# Variants of a minibinder against signal recognition particle 19 kDa protein

The target was the signal recognition particle 19 kDa protein from Candidatus Thorarchaeota.

Target sequence: MKKHDRMLIFWPAYFEKNYTRLQGRKIPSNLAASDVTIDTLEEAAESSGFEYETEHDKRYPRNWSEKRGCIVVTSDEGHKKKRVMLMLAKGVRRVVAARESARLAETTKKEKKKHRK

Starting binder sequence: FRHEIFRRIGMGLFKDAAYRAAFEAQLERIGETDDIDAYIDAFQLAILQVEEENGVEDDWDADEFYEEARRY

This is the structural model for those sequences.
């Protein structure tokens, strides 16, 4: 239906570096990120300023991780699906990097006492 | 020689010199490999590069390249 092209569905698997194209990755692996979950995708959409809703009860092919779910992004026809996907991909990479940095900082604090400049 | 086969498939799908040049650069970056996903990625990255340079957005689908490439 042409009137609903502004509702864009994105799955976490689209952005997962560890997935093959057959497994659902939709962007080049060097633009993707590791361990993408629905929470990661939500944060990317939020930080990018997209209006979205999450659908948690959507079917998933075969996952041990939190690859369940999808987001439905509302677009005003200002951006096509491919452009929104690439903007989300950048957000996903940023979220993954931020979570990794936070994880390392927490581990360092527990192991090394406080070390300040 | 799957590299040359995949190269020819992509060049056959790309009729525009700009897309062909970008695809050639991506093929040089990845080198020879048996990983079909690398060639699909190269194909997609070539399109994205040209689209960014020209400020356009084409309907592009990696599935056409994949379906042709899997025959070999």
């Amino acid at each position: 239906m042409k009137k609903h092209d502004r509702m864009l569905i994105f799955w976490p698997a689209y952005f997962e570096k560890n997935y093959t194209r057959l497994q659902g990755r939709k962007i080049p692996s060097n633009l993707a990120a590791s361990d993408v979950t629905i929470d990661t995708l939500e944060e990317a959409a939020e930080s990018s300023g997209f209006e979205y809703e999450t659908e948690h009860d959507k079917r998933y092919p075969r996952n041990w991780s939190e690859k369940r779910g999808c987001i439905v992004v509302t677009s005003d026809e200002g951006h096509k699906k491919k452009r929104v996907m690439l903007m989300l991909a950048k957000g996903v990479r940023r979220v993954v990097a931020a979570r990794e940095s936070a994880r390392l900082a927490e581990t360092t604090k527990k192991e090394k006492k406080k070390h300040r400049k | 020689f799957r590299h040359e086969i995949f190269r020819r498939i992509g060049m056959g799908l790309f009729k525009d010199a700009a897309y062909r040049a970008a695809f050639e650069a991506q093929l040089e970056r990845i080198g020879e490999t048996d990983d079909i996903d690398a060639y699909i990625d190269a194909f997609q990255l070539a399109i994205l590069q040209v689209e960014e340079e020209n400020g356009v957005e084409d309907d592009w689908d990696a599935d056409e390249f994949y379906e042709e490439a899997r025959r070999y």

All structures and binding outcomes described here were predictions, with no experimental measurement behind them.

## D to Q at position 41 and A to D at position 62

When D to Q at position 41 and A to D at position 62 were introduced into the starting binder, predicted binding declined. In helix 3, D41 had formed salt bridges with target R21 and R25, contacted P28 and hydrogen-bonded to S29, whereas A62 in helix 4 had only grazed target R21. The mutant could not be placed reliably. Losing the charge at 41 was a plausible cause, although the edits were not separated.

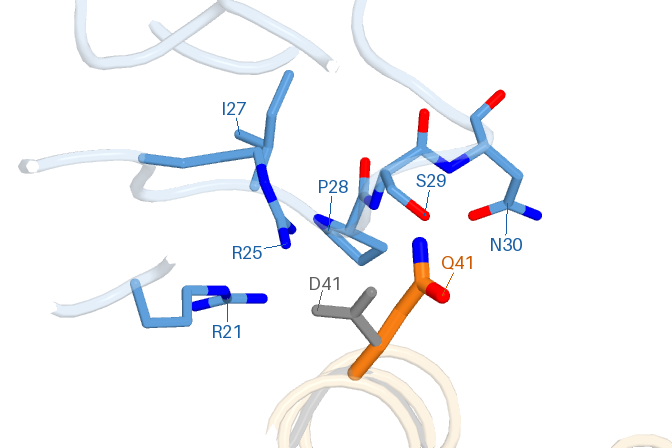
D to Q at position 41, overlaid on the earlier pose near target R21, R25 and S29, with the old side chain gray, the new one orange and target residues blue. Here and below, any dashes link polar atoms that lie close in one sampled model; the text follows the consensus of the predictions, so the two can differ.

## I to A at position 40

Binding after I to A at position 40 was predicted to improve. Both side chains lay against target R21 from helix 3, so the contacts did not explain the gain. The smaller alanine may have left the arginine more room among its polar partners. This mutant became the working design.

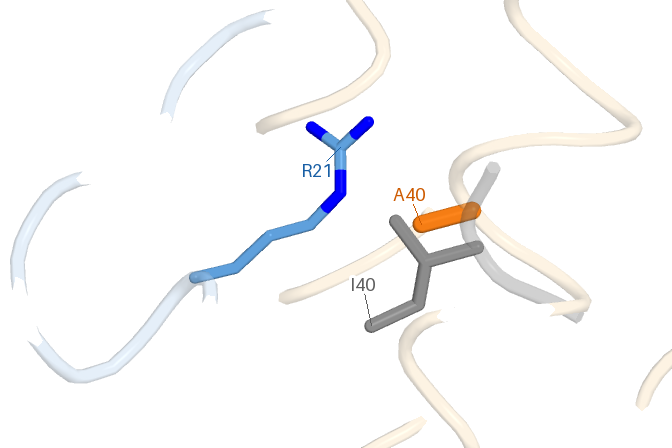
I to A at position 40, beside target R21.

## L to E at position 48 and E to S at position 51

Introduced together, L to E at position 48 and E to S at position 51 severely compromised predicted affinity. In helix 3, L48 had lightly touched target L31 and L86, and E51 had formed a salt bridge with target K82. No dependable complex emerged. Placing a charge beside two leucines, removing the salt bridge, or both could have been responsible.

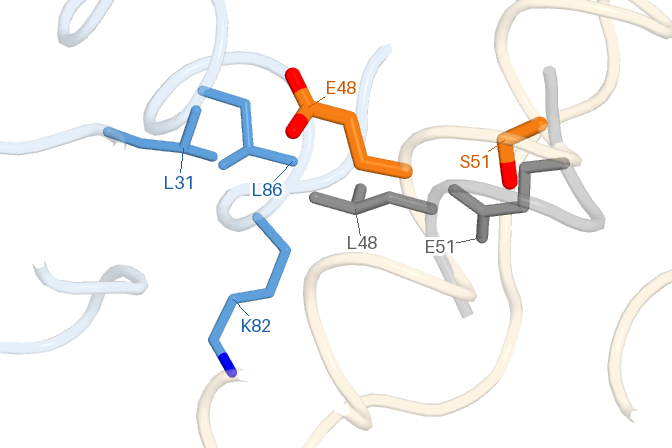
L to E at position 48 and E to S at position 51, with target L31, K82 and L86.

## Q to R at position 44 and D to L at position 63

The computed outcome of Q to R at position 44 with D to L at position 63 was a large loss of binding. Q44 in helix 3 had hydrogen-bonded to target R21 and the K26 backbone, while D63 in helix 4 had paired with the charge of target K26. The mutant's placement was uncertain. Both edits made the binder more positive opposite a basic surface, which probably disfavored association.

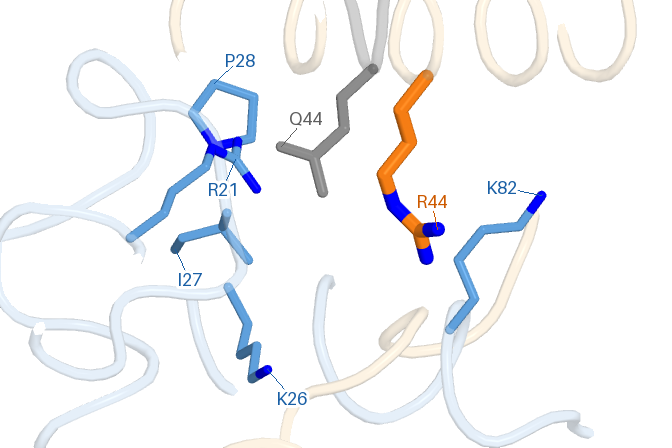
Q to R at position 44, overlaid on the earlier pose near target R21, K26 and P28.

## D to N at position 41

With D to N at position 41, modelled affinity was far lower than that of the working design. No reliable binding geometry was obtained. Asparagine has nearly the shape of aspartate and can still form hydrogen bonds, so this single edit suggested that the charge facing target R21 and R25 mattered.

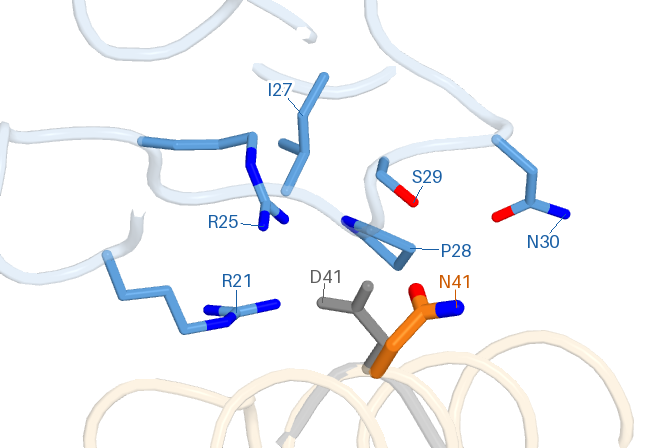
D to N at position 41, overlaid on the earlier pose near target R21, R25 and S29.

## Q to A at position 44

When Q to A at position 44 was introduced, predicted binding declined. Alanine still met target P28 but could not make the hydrogen bonds to target R21 and the K26 backbone. Binder W60 also lost contact with target K82 and L86. The glutamine amide therefore appeared to help seat the binder.

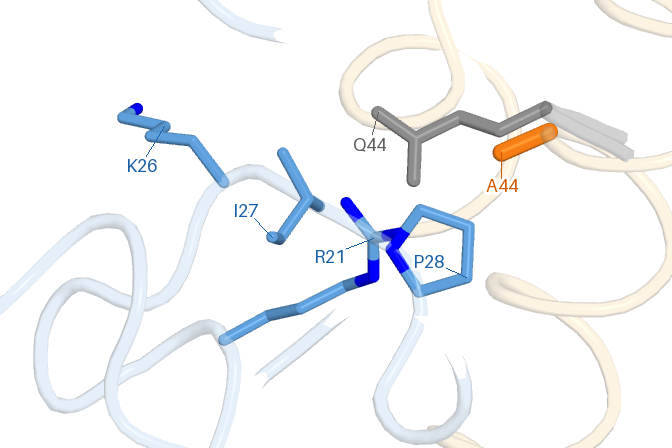
Q to A at position 44, with target R21, K26 and P28.

## D to I at position 41

Binding after D to I at position 41 was predicted to be greatly reduced. The mutant had no well-defined position on the target. A branched hydrocarbon could replace neither the salt bridges to target R21 and R25 nor the hydrogen bonds to S29, presumably leaving these polar groups poorly satisfied.

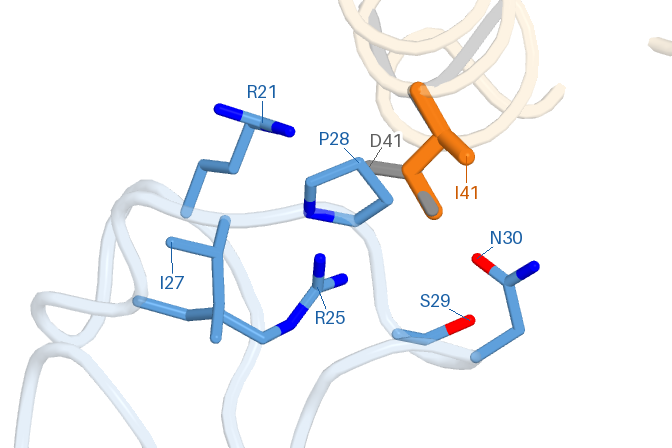
D to I at position 41, overlaid on the earlier pose near target R21, R25 and S29.

## D to Q at position 37

Introduced into helix 3, D to Q at position 37 gave a much weaker computed affinity. D37 had rested against target T20 and R21 and hydrogen-bonded to the R21 backbone. The new contacts could not be assigned reliably, but a longer, neutral side chain probably suited this close approach to a basic segment less well.

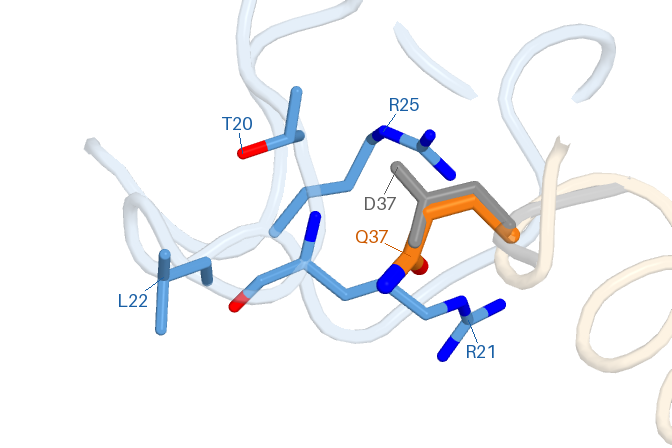
D to Q at position 37, overlaid on the earlier pose near target T20, R21 and R25.

## W to V at position 60 and Y to I at position 66

The predicted outcome of W to V at position 60 with Y to I at position 66 was a loss of affinity. Loop residue W60 had lain against target P28, K82 and L86, whereas valine only just reached K82. In helix 4, I66 kept the tyrosine's contact with target R21. The salt bridge from binder E57 to target R83 disappeared. Reduced packing at 60 was a possible cause, but neither edit was tested alone.

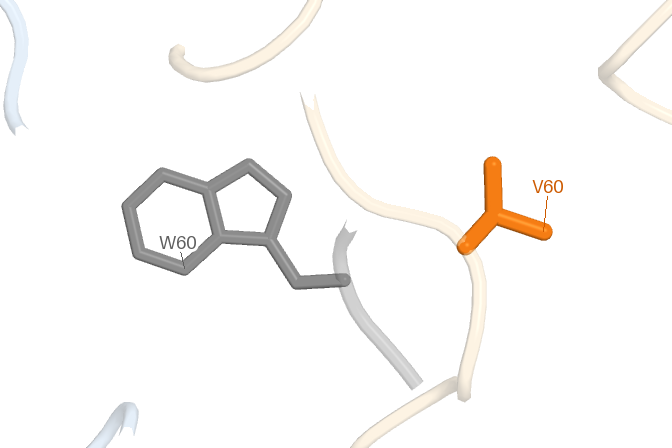
W to V at position 60, with the earlier binder overlaid on the new pose and no target residue near enough to draw.

## D to M at position 37

The mutant with D to M at position 37 had a far lower expected affinity than the working design. Its bound arrangement remained unresolved. Methionine lacks the carboxylate that had bonded to the backbone of target R21, and the result again suggested a preference for a short, acidic residue.

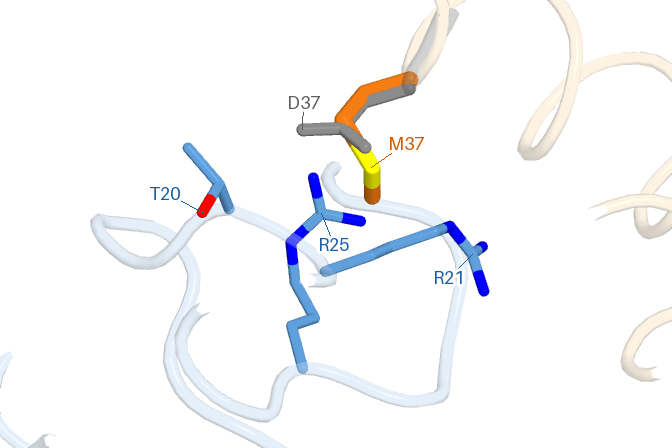
D to M at position 37, overlaid on the earlier pose near target T20, R21 and R25.

## L to I at position 48 and D to S at position 58

When L to I at position 48 and D to S at position 58 were introduced, predicted binding improved. Where leucine had only brushed target L31 and L86, I48 settled against P28 and L86. In the binder loop, S58 kept the backbone hydrogen bond to target K82 and added one through its side chain. Binder E57 gained contact with target K80, and binder W60 exchanged its packing against target K82 and L86 for a backbone hydrogen bond to K82.

Closer nonpolar packing, the added hydrogen bonding, or both may have helped. The two edits joined A40 in the working design.

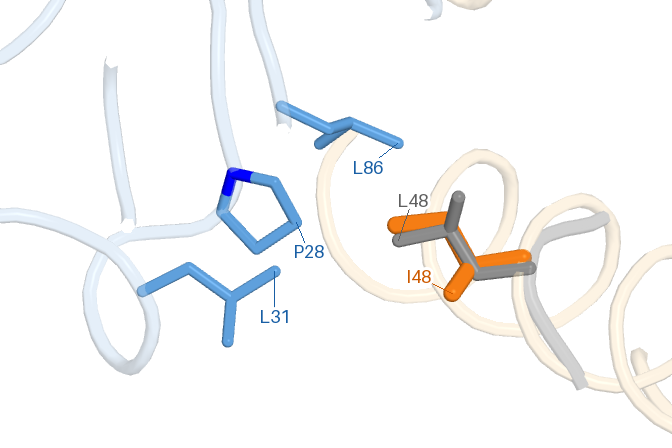
L to I at position 48, with target P28, L31 and L86.

## D to W at position 41

Binding after D to W at position 41 was computed to fall sharply. No trustworthy complex was found. Tryptophan removed the charge shared by target R21 and R25, and its large ring was probably hard to accommodate beside target P28 and S29.

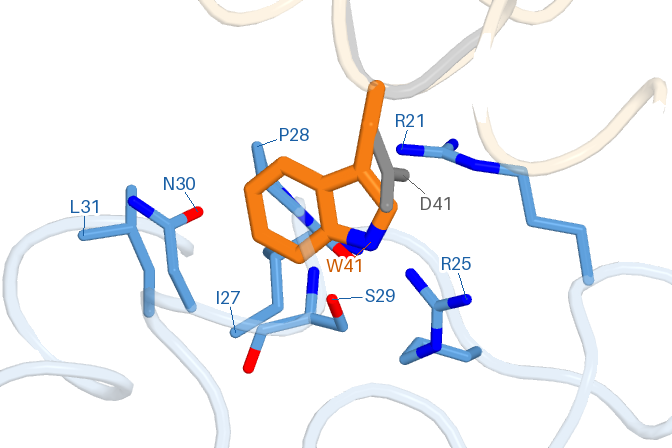
D to W at position 41, overlaid on the earlier pose near target R21, R25, P28 and S29.

## E to H at position 57

Introduced into the binder loop, E to H at position 57 compromised predicted affinity. Glutamate had contacted target K80 and R83, while histidine retained only R83. Target K82 lost its salt bridge to binder E51 and its bond to the binder's S58 backbone, and binder Q44 parted from target I27. An acidic residue may have helped hold the loop against this basic patch.

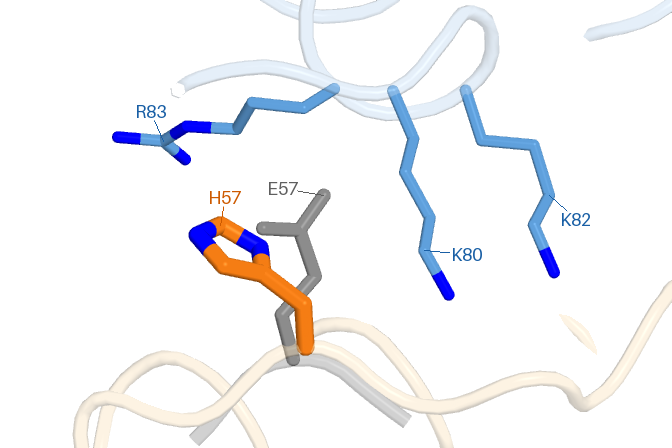
E to H at position 57, with target K80, K82 and R83.

## I to W at position 48

The modelled outcome of I to W at position 48 was weaker binding. Tryptophan kept the contacts with target P28 and L86 and also reached L31, while binder E57, D61 and D63 gained interactions with target H79, K82 and R21, respectively. However, binder Q44 lost its hydrogen bonds to target R21 and K26 and its contact with I27. The bulky ring seemed to shift the interface at a cost that the added contacts did not repay.

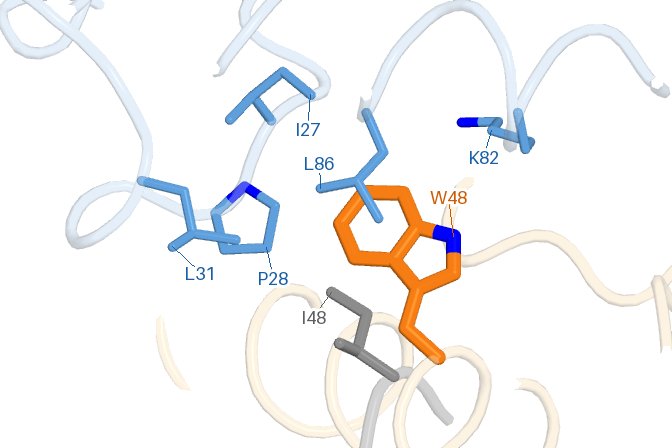
I to W at position 48, with target P28, L31 and L86.

## D to E at position 41 and E to L at position 57

With D to E at position 41 and E to L at position 57, predicted affinity was far lower than that of the working design. The mutant could not be positioned with confidence. E41 preserved the charge but may have been too long for the site between target R21, R25 and S29, while L57 removed an acid beside target K80 and R83. Either edit could have caused the loss.

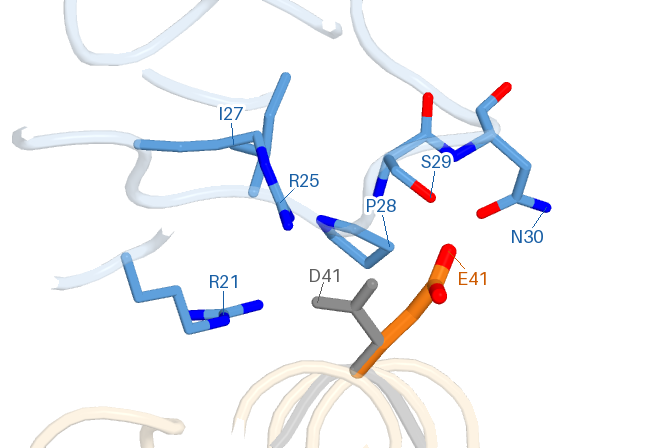
D to E at position 41, overlaid on the earlier pose near target R21, R25 and S29.

## D to N at position 37 and Q to E at position 44

When D to N at position 37 and Q to E at position 44 were introduced, computed binding declined. N37 kept the hydrogen bond to the target R21 backbone but lost the salt bridge that D37 made with target R25 in the working design. E44 formed salt bridges with target R21 and K82 but gave up the bond to the K26 backbone, presumably because glutamate lacks an amide donor.

Binder E57 and D59 gained contacts with target H79 and K80, respectively, yet binder E51 and S58 lost their bonds to target K82. The new acid may have drawn that lysine from its earlier partners, although its effect was not isolated.

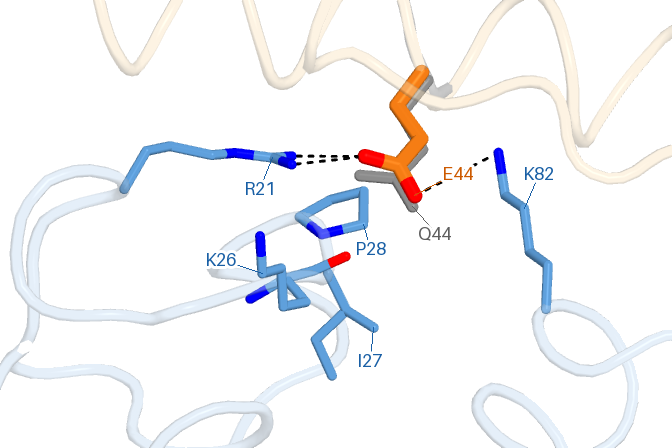
Q to E at position 44, with target R21, K26 and K82.

## D to Q at position 41

Binding after D to Q at position 41, this time alone, was predicted to be much reduced. No convincing bound model resulted. As with asparagine, a neutral amide apparently could not stand in for the carboxylate bridging target R21 and R25.

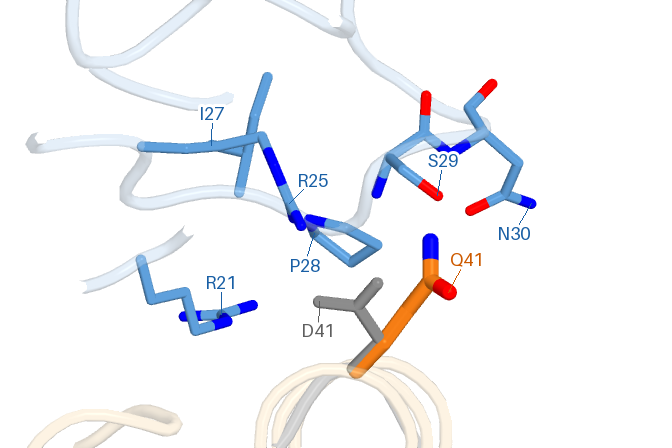
D to Q at position 41, overlaid on the earlier pose near target R21, R25 and S29.

## Y to F at position 66

Introduced into helix 4, Y to F at position 66 left predicted affinity about the same. Phenylalanine kept the contact with target R21 and replaced a hydrogen bond to the target L22 backbone with packing against that residue. The hydroxyl thus appeared dispensable, though the working design retained Y66.

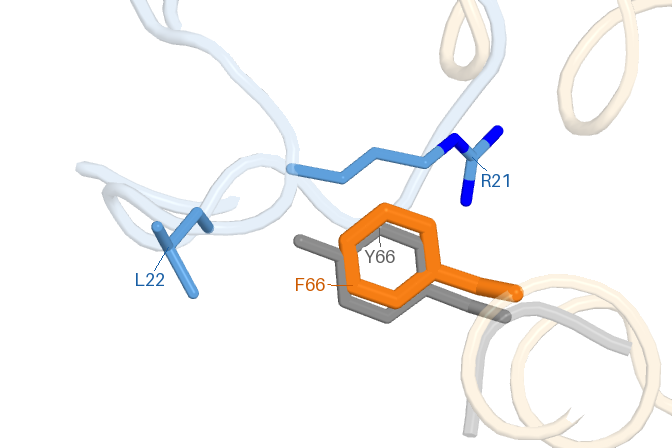
Y to F at position 66, with target R21 and L22.

## W to Y at position 60

The predicted outcome of W to Y at position 60 was a large improvement in binding. Both residues hydrogen-bonded to target K82 through their backbone, so direct contacts did not explain the gain. Nearby, binder E57 gained a hydrogen bond to target H79 while losing its packing against K80, and the binder's S58 backbone gained a bond to target K80. The smaller ring may have let the loop settle more favorably. This edit was kept.

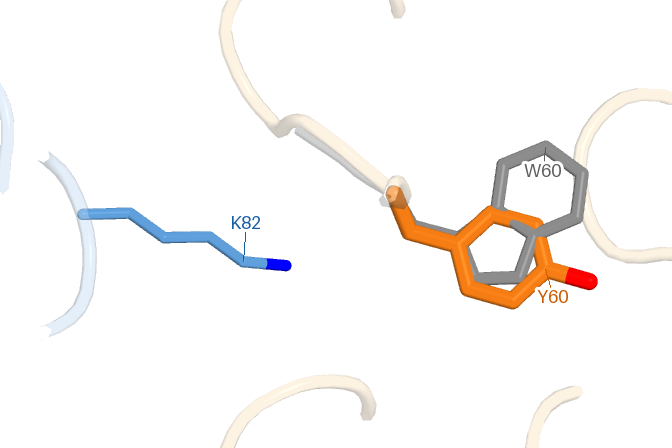
W to Y at position 60, beside target K82.

## The final design and the target's preferences

The best design combined I to A at position 40, L to I at position 48, D to S at position 58 and W to Y at position 60. Its interface was modelled with confidence, and its predicted binding was far better than that of the starting binder.

Final binder sequence: FRHEIFRRIGMGLFKDAAYRAAFEAQLERIGETDDIDAYADAFQLAIIQVEEENGVESDYDADEFYEEARRY

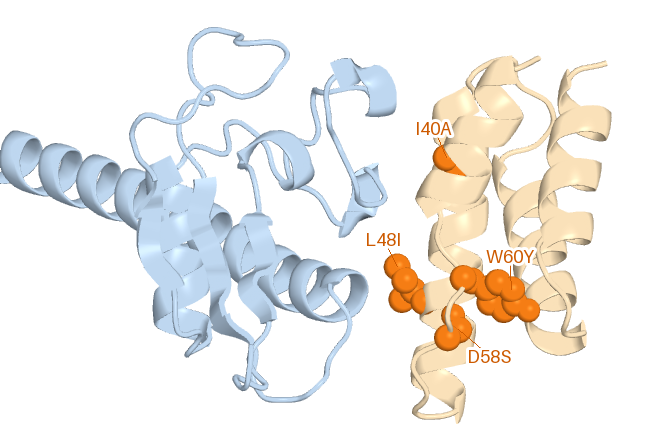
The final complex, with the target pale blue, the binder pale orange and side chains that differ from the start as orange spheres.

The predictions favored an acidic, closely fitted helix 3 against target residues T20 to S29. Aspartate was preferred at binder position 41, bridging target R21 and R25, and at position 37, engaging target R25 and the R21 backbone. Glutamine suited position 44, where its amide could both donate and accept hydrogen bonds. Modest nonpolar side chains completed this face: A40 against target R21, L45 against target P28, and I48, which arrived together with S58, against target P28 and L86.

Around target H79 to R83, the favored binder offered acids at positions 51, 57 and 59, serine at 58 and tyrosine at 60, with the loop backbone supplying hydrogen bonds. In helix 4, D63 paired with target K26, and either tyrosine or phenylalanine served at 66. The predictions argued against neutral replacements at 37, 41 or 57, shortening Q44, and placing a bulky ring at 48. Added contacts or salt bridges brought no predicted benefit in mutants that lost the hydrogen bonds of Q44.